# Reading a minibinder's interface with a DinB-like protein, one swap at a time

The starting design is a 65-residue minibinder whose two helices lie against a DinB-like domain-containing protein from Bacteroidota.

Target sequence: MIQQIDRVRKTRQYVLDKIRPLSTEQWNLVPHGFNNNIVWNFAHMIAAQQGICYLRAGETMQIEESFYHLYKPGTKPTQFVGPEEIQVIKSLFFTTLDSLETDLKQSAFAGYQPWTTRYGVEIHNIQETLHFLLYHEGLHAGIITAMKNIVSH

Starting binder: HRRRRRLSDEDEEVLEEFKSELRKAFKGIYEFMKKEGLGDLSDEELDEMYAMMLAFVDSLDFPEI

Structure prediction before any mutation:
């Protein structure tokens, strides 16, 4: 499913281009009434991709466990994320997709365990995961884009 | 729970503004994905994804943001 990873890569580039002008403060701003911010959503796309691809397959993630626990489903921002850390997160945005592509070519996900998403979508293997991943990536890219417009006013 | 807290008029306006921006953003992402379509994703699958995104907006509440 190299084509699906290419779509994810293009979607990630699309959202990064949309938020390029934002300051570190704007990345961290939790808008009134919200439970999270742009940096959380950006890092969450990485953490969720790793969880649904690697953890569901019984494989070791390509991110630090501490990073995953900060940004996995159900978390919220807990601290200000500085500009150096944002650059690391931006790099992870693409290196994790490169690693996924390599691991897919090596059939690393044979142990994938079936599950049902919170949206009621049943997922039985890594190939079905990659289709769901595009939806999840689009969802959070849209949230980031909408938040960008709100924090820019 | 939110009824006991009672969202203010300002909170409701923020939520509706966010939903409006989300619909615009999802339309832009849908059109981008359709233009950049690669591999085996059909137009029907993409339309279904877009419908799921719009359903997400319709169900959105502050605790879920």
């Amino acid at each position: 499913m190299i084509q699906q990873i290419d779509r994810v890569r293009k979607t990630r580039q699309y959202v990064l281009d949309k938020i390029r002008p934002l300051s570190t403060e704007q990345w961290n701003l939790v808008p009134h009434g919200f439970n999270n911010n742009i940096v959380w959503n950006f890092a969450h796309m990485i953490a969720a991709q790793q969880g649904i691809c690697y953890l569901r397959a019984g494989e070791t993630m390509q991110i630090e466990e501490s990073f995953y626990h900060l940004y996995k489903p159900g978390t919220k921002p807990t601290q200000f994320v500085g500009p150096e850390e944002i650059q690391v997160i931006k790099s992870l945005f693409f290196t994790t997709l490169d690693s996924l592509e390599t691991d897919l070519k090596q059939s690393a996900f044979a142990g994938y365990q079936p599950w049902t998403t919170r949206y009621g979508v049943e997922i039985h293997n890594i190939q079905e995961t990659l289709h769901f991943l595009l939806y999840h990536e689009g969802l959070h890219a849209g949230i980031i884009t909408a938040m960008k417009n709100i924090v820019s006013h | 729970h939110r009824r006991r807290r009672r969202l203010s008029d300002e909170d409701e306006e923020v939520l509706e503004e966010f939903k409006s921006e989300l619909r615009k953003a999802f339309k832009g992402i849908y059109e981008f994905m359709k233009k950049e379509g690669l591999g085996d994703l059909s137009d029907e699958e993409l339309d279904e994804m877009y419908a799921m995104m719009l359903a997400f907006v319709d169900s959105l509440d502050f605790p879920e943001i």

The binder's first helix runs from the target's loop at His32 and Phe34, along the target helix bearing Gly138, Gly142 and Ala146, to Lys10 and Tyr14 on another helix. The second binder helix covers the target's Tyr135, Leu139 and Ile143, and the tail returns to the target loop.

All structures here are computed, and binding is judged by a model's score for the interface, not by experiment. Each trial makes one swap in the binder and is compared with the running best.

## 1. What does I29A do to the first helix?

I29A is predicted to bind far more weakly than the starting design. Ile29 rests against the target's Tyr14, Gly138 and Ala141, whereas with alanine the model cannot place the binder reliably. A lone methyl group probably leaves too much space unfilled over those small target residues.

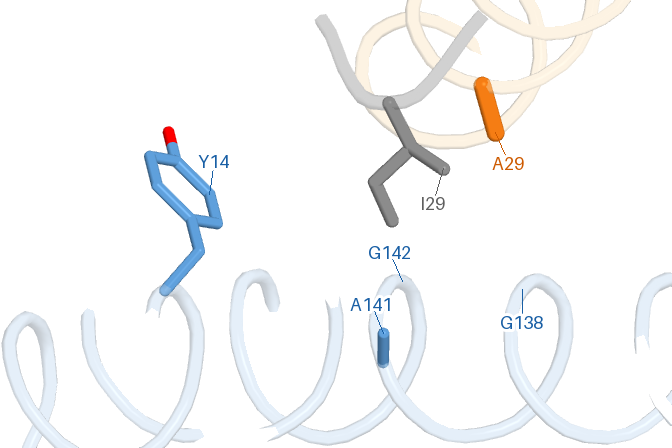
I29A near the target's Tyr14, Gly138 and Ala141, with the old side chain gray, the new one orange and target residues blue. Each close-up shows one of several predicted models, with close polar atoms joined by dashes; the text counts only contacts that most of the models share.

## 2. How does F32Y sit beside the target's Tyr14?

F32Y leaves predicted binding about the same. Phe32 touches the target's Lys10 and Tyr14, and tyrosine keeps only Tyr14, while binder Glu17 picks up the target's Ile150. The extra hydroxyl seems tolerated, but the swap is not kept.

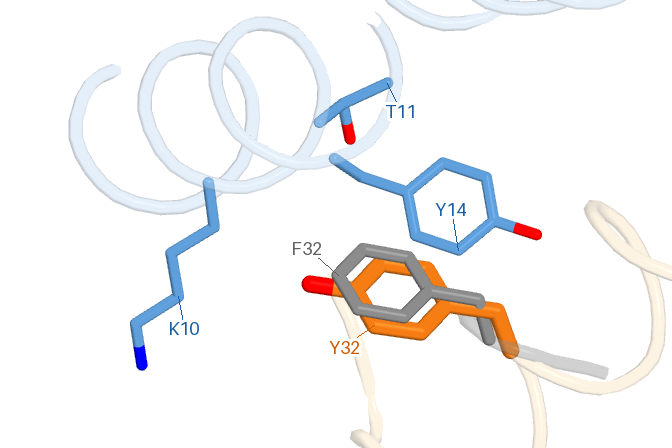
F32Y with the target's Lys10, Thr11 and Tyr14.

## 3. What happens when M33F adds a ring?

M33F is superior by the score and becomes the running best. Met33, in the first helix, reaches only the target's Leu134, while phenylalanine also meets Thr11. The broad, rigid ring plausibly fills the space between two target helices more completely.

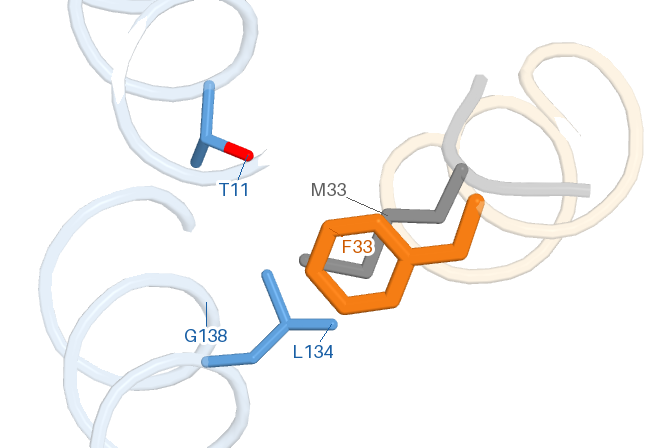
M33F among the target's Thr11, Leu134 and Gly138.

## 4. What does P63K change in the tail?

Predicted binding is essentially unchanged with P63K, so proline stays. Both residues hydrogen-bond to the target's Asn35 through their backbone, which may explain why the side chain matters little. A backbone hydrogen bond from binder Gly37 to the target's Arg7 disappears at no evident cost.

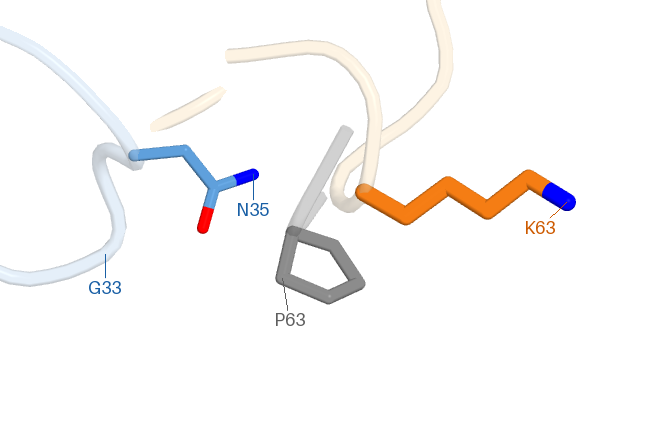
P63K beside the target's Gly33 and Asn35.

## 5. How does E21A affect a polar contact?

E21A is predicted to bind more weakly. Glu21, in the first helix, touches the target's Ala146 and hydrogen-bonds to Asn149. Alanine keeps Ala146 but has neither the reach nor the polar group for Asn149, the likely source of the penalty.

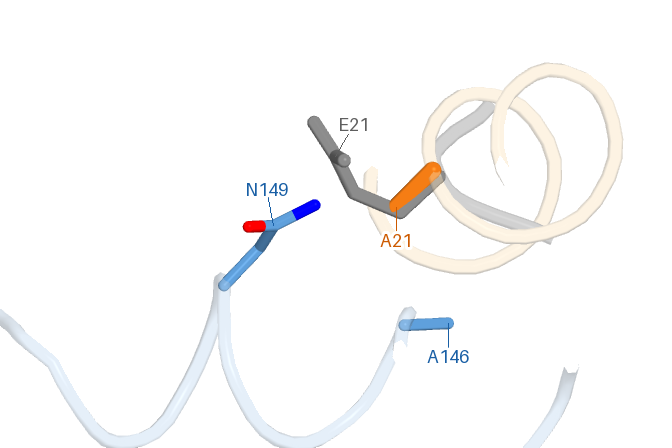
E21A with the target's Ala146 and Asn149.

## 6. What comes of the charge introduced by F18E?

Predicted binding is far weaker with F18E. Phe18 sits among the target's nonpolar Phe34, Ala146 and Ile150. Glutamate loses Ala146 and hydrogen-bonds to the backbone of the target's His32, while binder Asp11 loses its own bond to that residue. The new bond probably cannot repay the cost of moving a charge out of water into an oily patch.

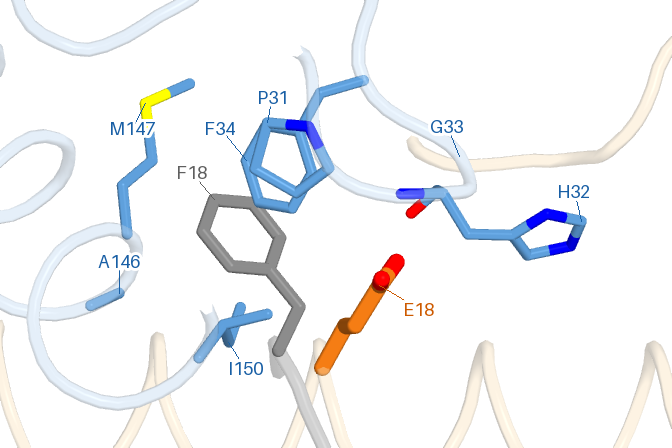
F18E near the target's His32, Phe34, Ala146 and Ile150.

## 7. What does F56M do to the second helix?

F56M is far inferior by the score. Phe56 spans the target's Leu139 and Ile143, and methionine reaches only Leu139. Both side chains are hydrophobic, so the flexible chain may be a poor match for the flat ring's shape.

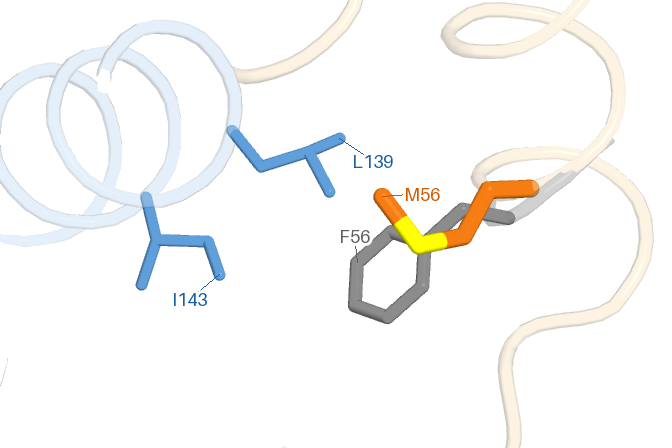
F56M against the target's Leu139 and Ile143.

## 8. How does the branched side chain of F32I fare?

F32I weakens predicted binding. In the running best, Phe32 covers the target's Lys10, Thr11 and Tyr14, but isoleucine holds only Tyr14. Tyrosine also touches only Tyr14 without a penalty, so the difference may lie in having an aromatic face to offer it.

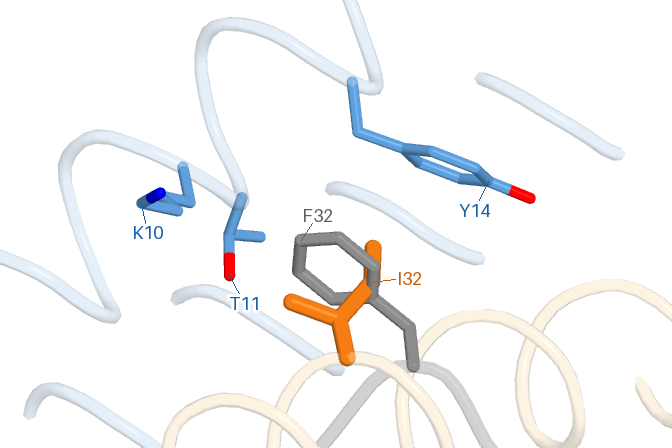
F32I alongside the target's Lys10, Thr11 and Tyr14.

## 9. What follows from shortening a side chain with M53T?

The M53T design is predicted to bind more weakly. From the second helix, Met53 extends across the target's Tyr135 to Gly138. Threonine stops at Tyr135, and binder Asp40 also loses a hydrogen bond to the target's Gln4. The shorter, more polar residue likely leaves the surface over the glycine uncovered.

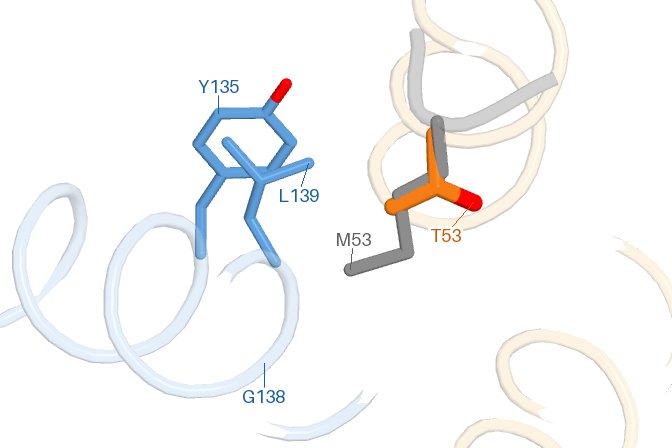
M53T near the target's Tyr135, Gly138 and Leu139.

## 10. What difference does one carbon make in I29V?

I29V is predicted to bind more tightly and becomes the running best. Valine gives up the target's Tyr14 but keeps Gly138 and Ala141. The contacts alone do not explain the gain. Perhaps valine fits more snugly than isoleucine while still filling space that alanine leaves open.

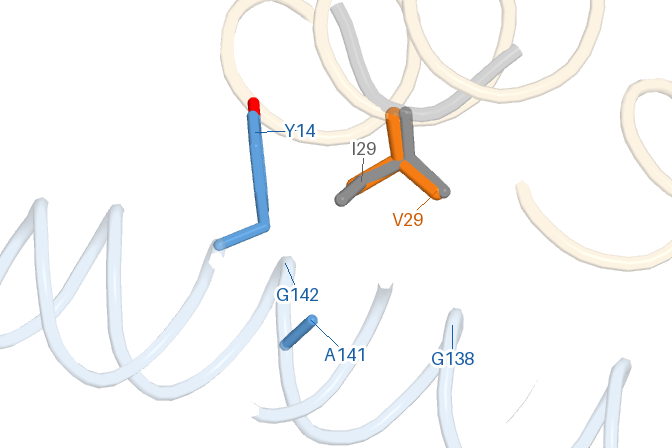
I29V among the target's Tyr14, Gly138, Ala141 and Gly142.

## 11. How does leucine compare with the ring in F56L?

With F56L, predicted binding is much weaker. Like methionine, leucine retains the target's Leu139 and misses Ile143. Binder Val29 also slips off the target's Ala141, and the tail's hydrogen bonding shifts from Asn35 to Asn36 on the target. Hydrophobicity alone appears insufficient at position 56.

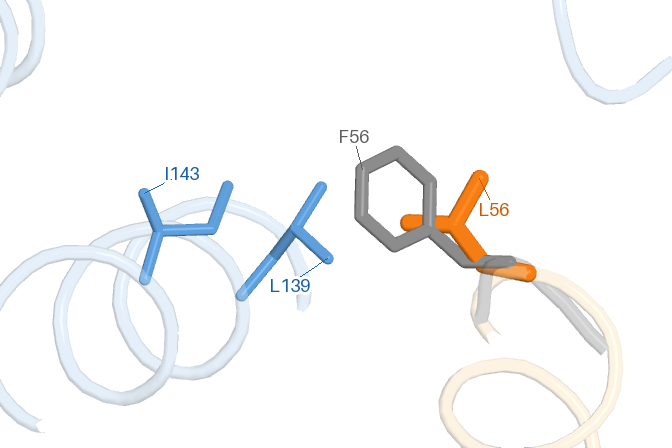
F56L against the target's Leu139 and Ile143.

## 12. What does F33L do between the target helices?

F33L is far inferior by the score. Phe33 now touches the target's Thr11, Leu134 and Gly138, while leucine, like the original methionine, touches only Leu134. Binder Val29 loses the target's Gly138 and Ala141 too, suggesting that the ring helps seat this whole stretch of helix.

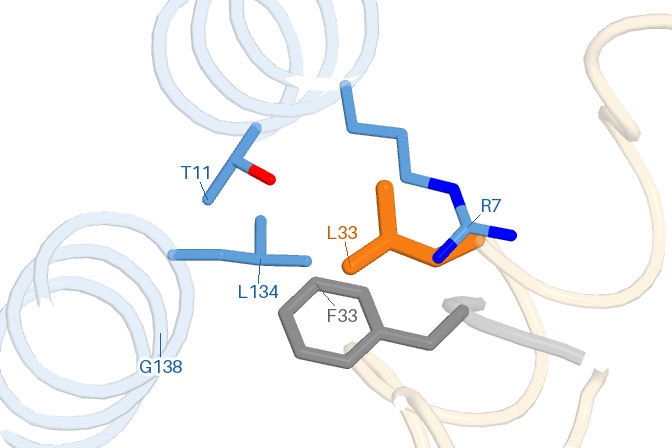
F33L with the target's Thr11, Leu134 and Gly138.

## 13. How does F32R respond to its neighbors?

F32R is predicted to bind far more weakly. Phe32 lies against the target's Lys10 and Tyr14, but with arginine the model finds no dependable binding arrangement. Losing the ring while placing a positive charge near a lysine is a plausible cause, though there are no reliable contacts to check.

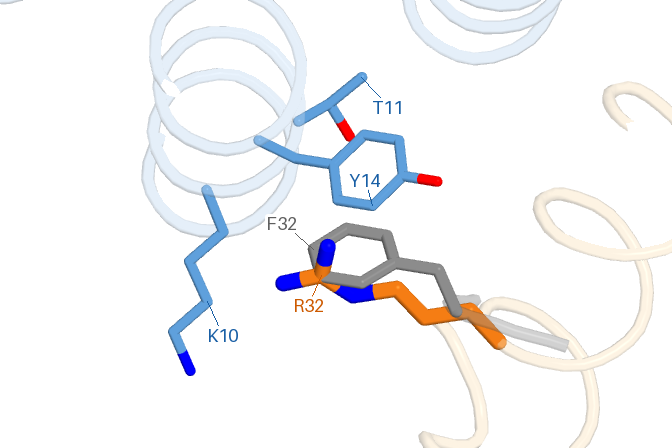
F32R near the target's Lys10, Thr11 and Tyr14.

## 14. What happens when G37F adds a side chain?

Predicted binding is stronger with G37F, which becomes the running best. Gly37, at the end of the first helix, has no consistent target contact at this stage. Phenylalanine meets the target's Arg7, Lys10 and Leu134, and binder Asp40 gains a hydrogen bond to the target's Gln3. Arginine and lysine have long hydrocarbon stems, so the ring probably extends the buried surface despite their charges.

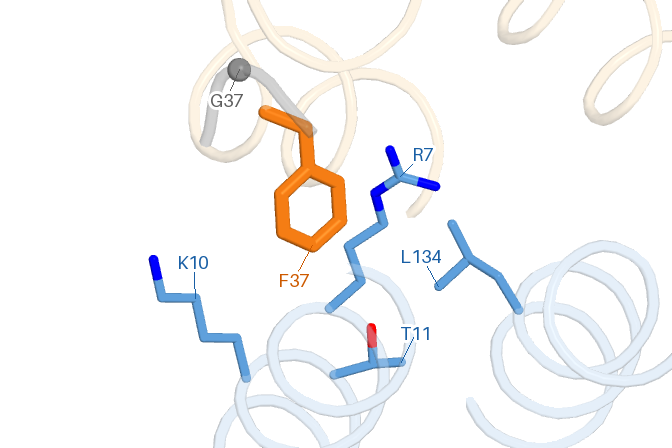
G37F among the target's Arg7, Lys10, Thr11 and Leu134.

## 15. What does a different ring do in F56H?

F56H is about level by the score and is not kept. Histidine touches the target's Leu139 and misses Ile143, just as methionine and leucine do, so that lost contact cannot by itself explain their penalties. A flat ring may be what counts. New contacts from binder Leu41 and Met53, to the target's Leu134 and Leu139 respectively, could also compensate.

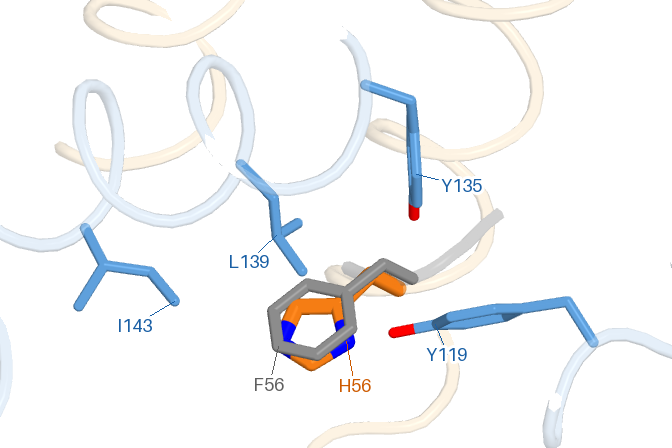
F56H with the target's Tyr119, Tyr135, Leu139 and Ile143.

## 16. How does the tail take F62Y?

F62Y makes no real difference to predicted binding, and phenylalanine stays. Phe62 touches the target's Gly33, whereas tyrosine has no lasting target contact. This contact between loops seems to contribute little.

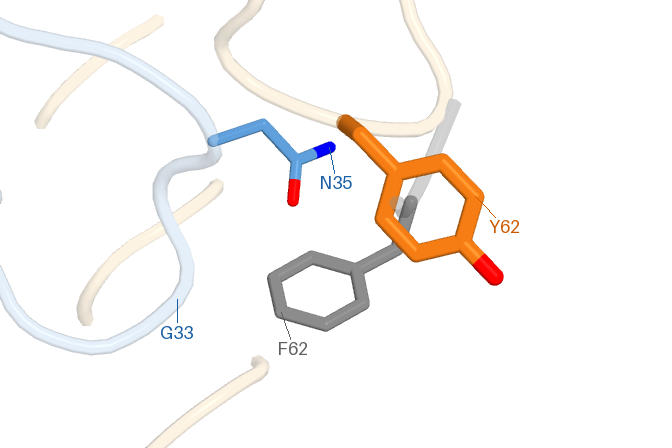
F62Y beside the target's Gly33 and Asn35.

## 17. What does F26L change midway along the first helix?

F26L is predicted to bind about as tightly as the running best and is not adopted. Leucine preserves both of Phe26's target contacts, Leu139 and Gly142, with small gains and losses elsewhere. Nonpolar bulk appears sufficient here, with or without a ring.

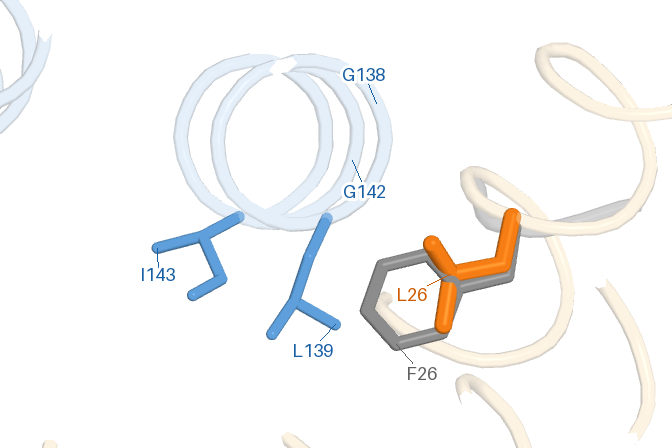
F26L near the target's Gly138, Leu139, Gly142 and Ile143.

## 18. What does the larger side chain of V29F do?

V29F makes predicted binding far weaker. Valine touches the target's Gly138 and Ala141, while phenylalanine keeps Gly138 and trades Ala141 for Thr11 and Tyr14. Binder Phe32 loses the target's Thr11, and Phe33 loses Gly138. The ring likely crowds its neighbors out of their places.

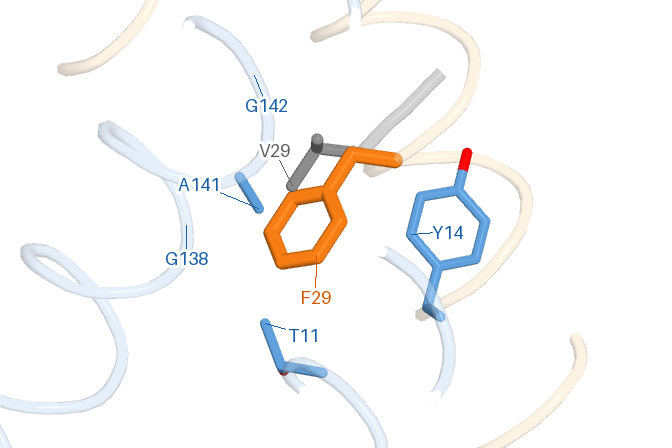
V29F among the target's Thr11, Tyr14, Gly138 and Ala141.

## The final design

The best design overall carries M33F+I29V+G37F, all in the first helix. It is predicted to bind far more tightly than the start, with a confidently modelled interface.

Final binder: HRRRRRLSDEDEEVLEEFKSELRKAFKGVYEFFKKEFLGDLSDEELDEMYAMMLAFVDSLDFPEI

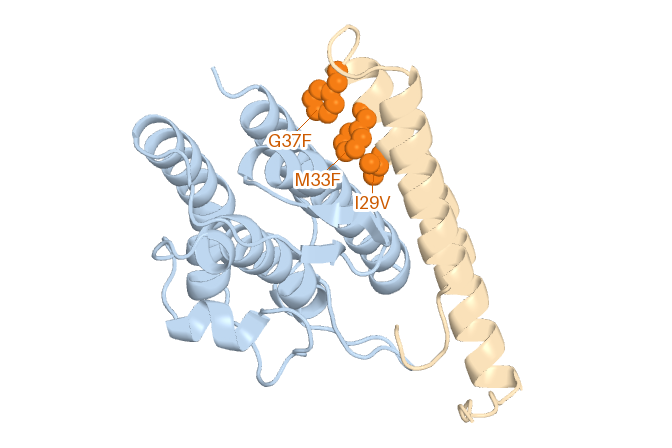
The whole final complex, with the target pale blue, the binder pale orange and side chains that differ from the start as orange spheres.

## What this target wants from a binder

The predictions favor nonpolar side chains sized to cover the target helix from Leu134 to Ile150, where glycines and alanines allow a close approach. Binder position 29, over Gly138 and Ala141, is especially sensitive to size: valine does best, isoleucine is workable, and alanine and phenylalanine fare far worse.

Phenylalanine is favored at binder positions 33 and 37, linking the target's Leu134 to the helix bearing Arg7, Lys10 and Thr11. Positions 32 and 56 also prefer rings: phenylalanine or tyrosine beside the target's Tyr14, and phenylalanine or histidine against its Leu139. Binder Phe18 suits the patch around the target's Phe34, Met53 supplies reach to its Gly138, and Glu21 offers a hydrogen bond to its Asn149. Binder position 26 accepts leucine, and tail positions 62 and 63 tolerate the swaps tried.

The predictions argue against glutamate at 18, arginine at 32, shortened side chains at 21 and 53, and aliphatic replacements for the rings at 32, 33 and 56.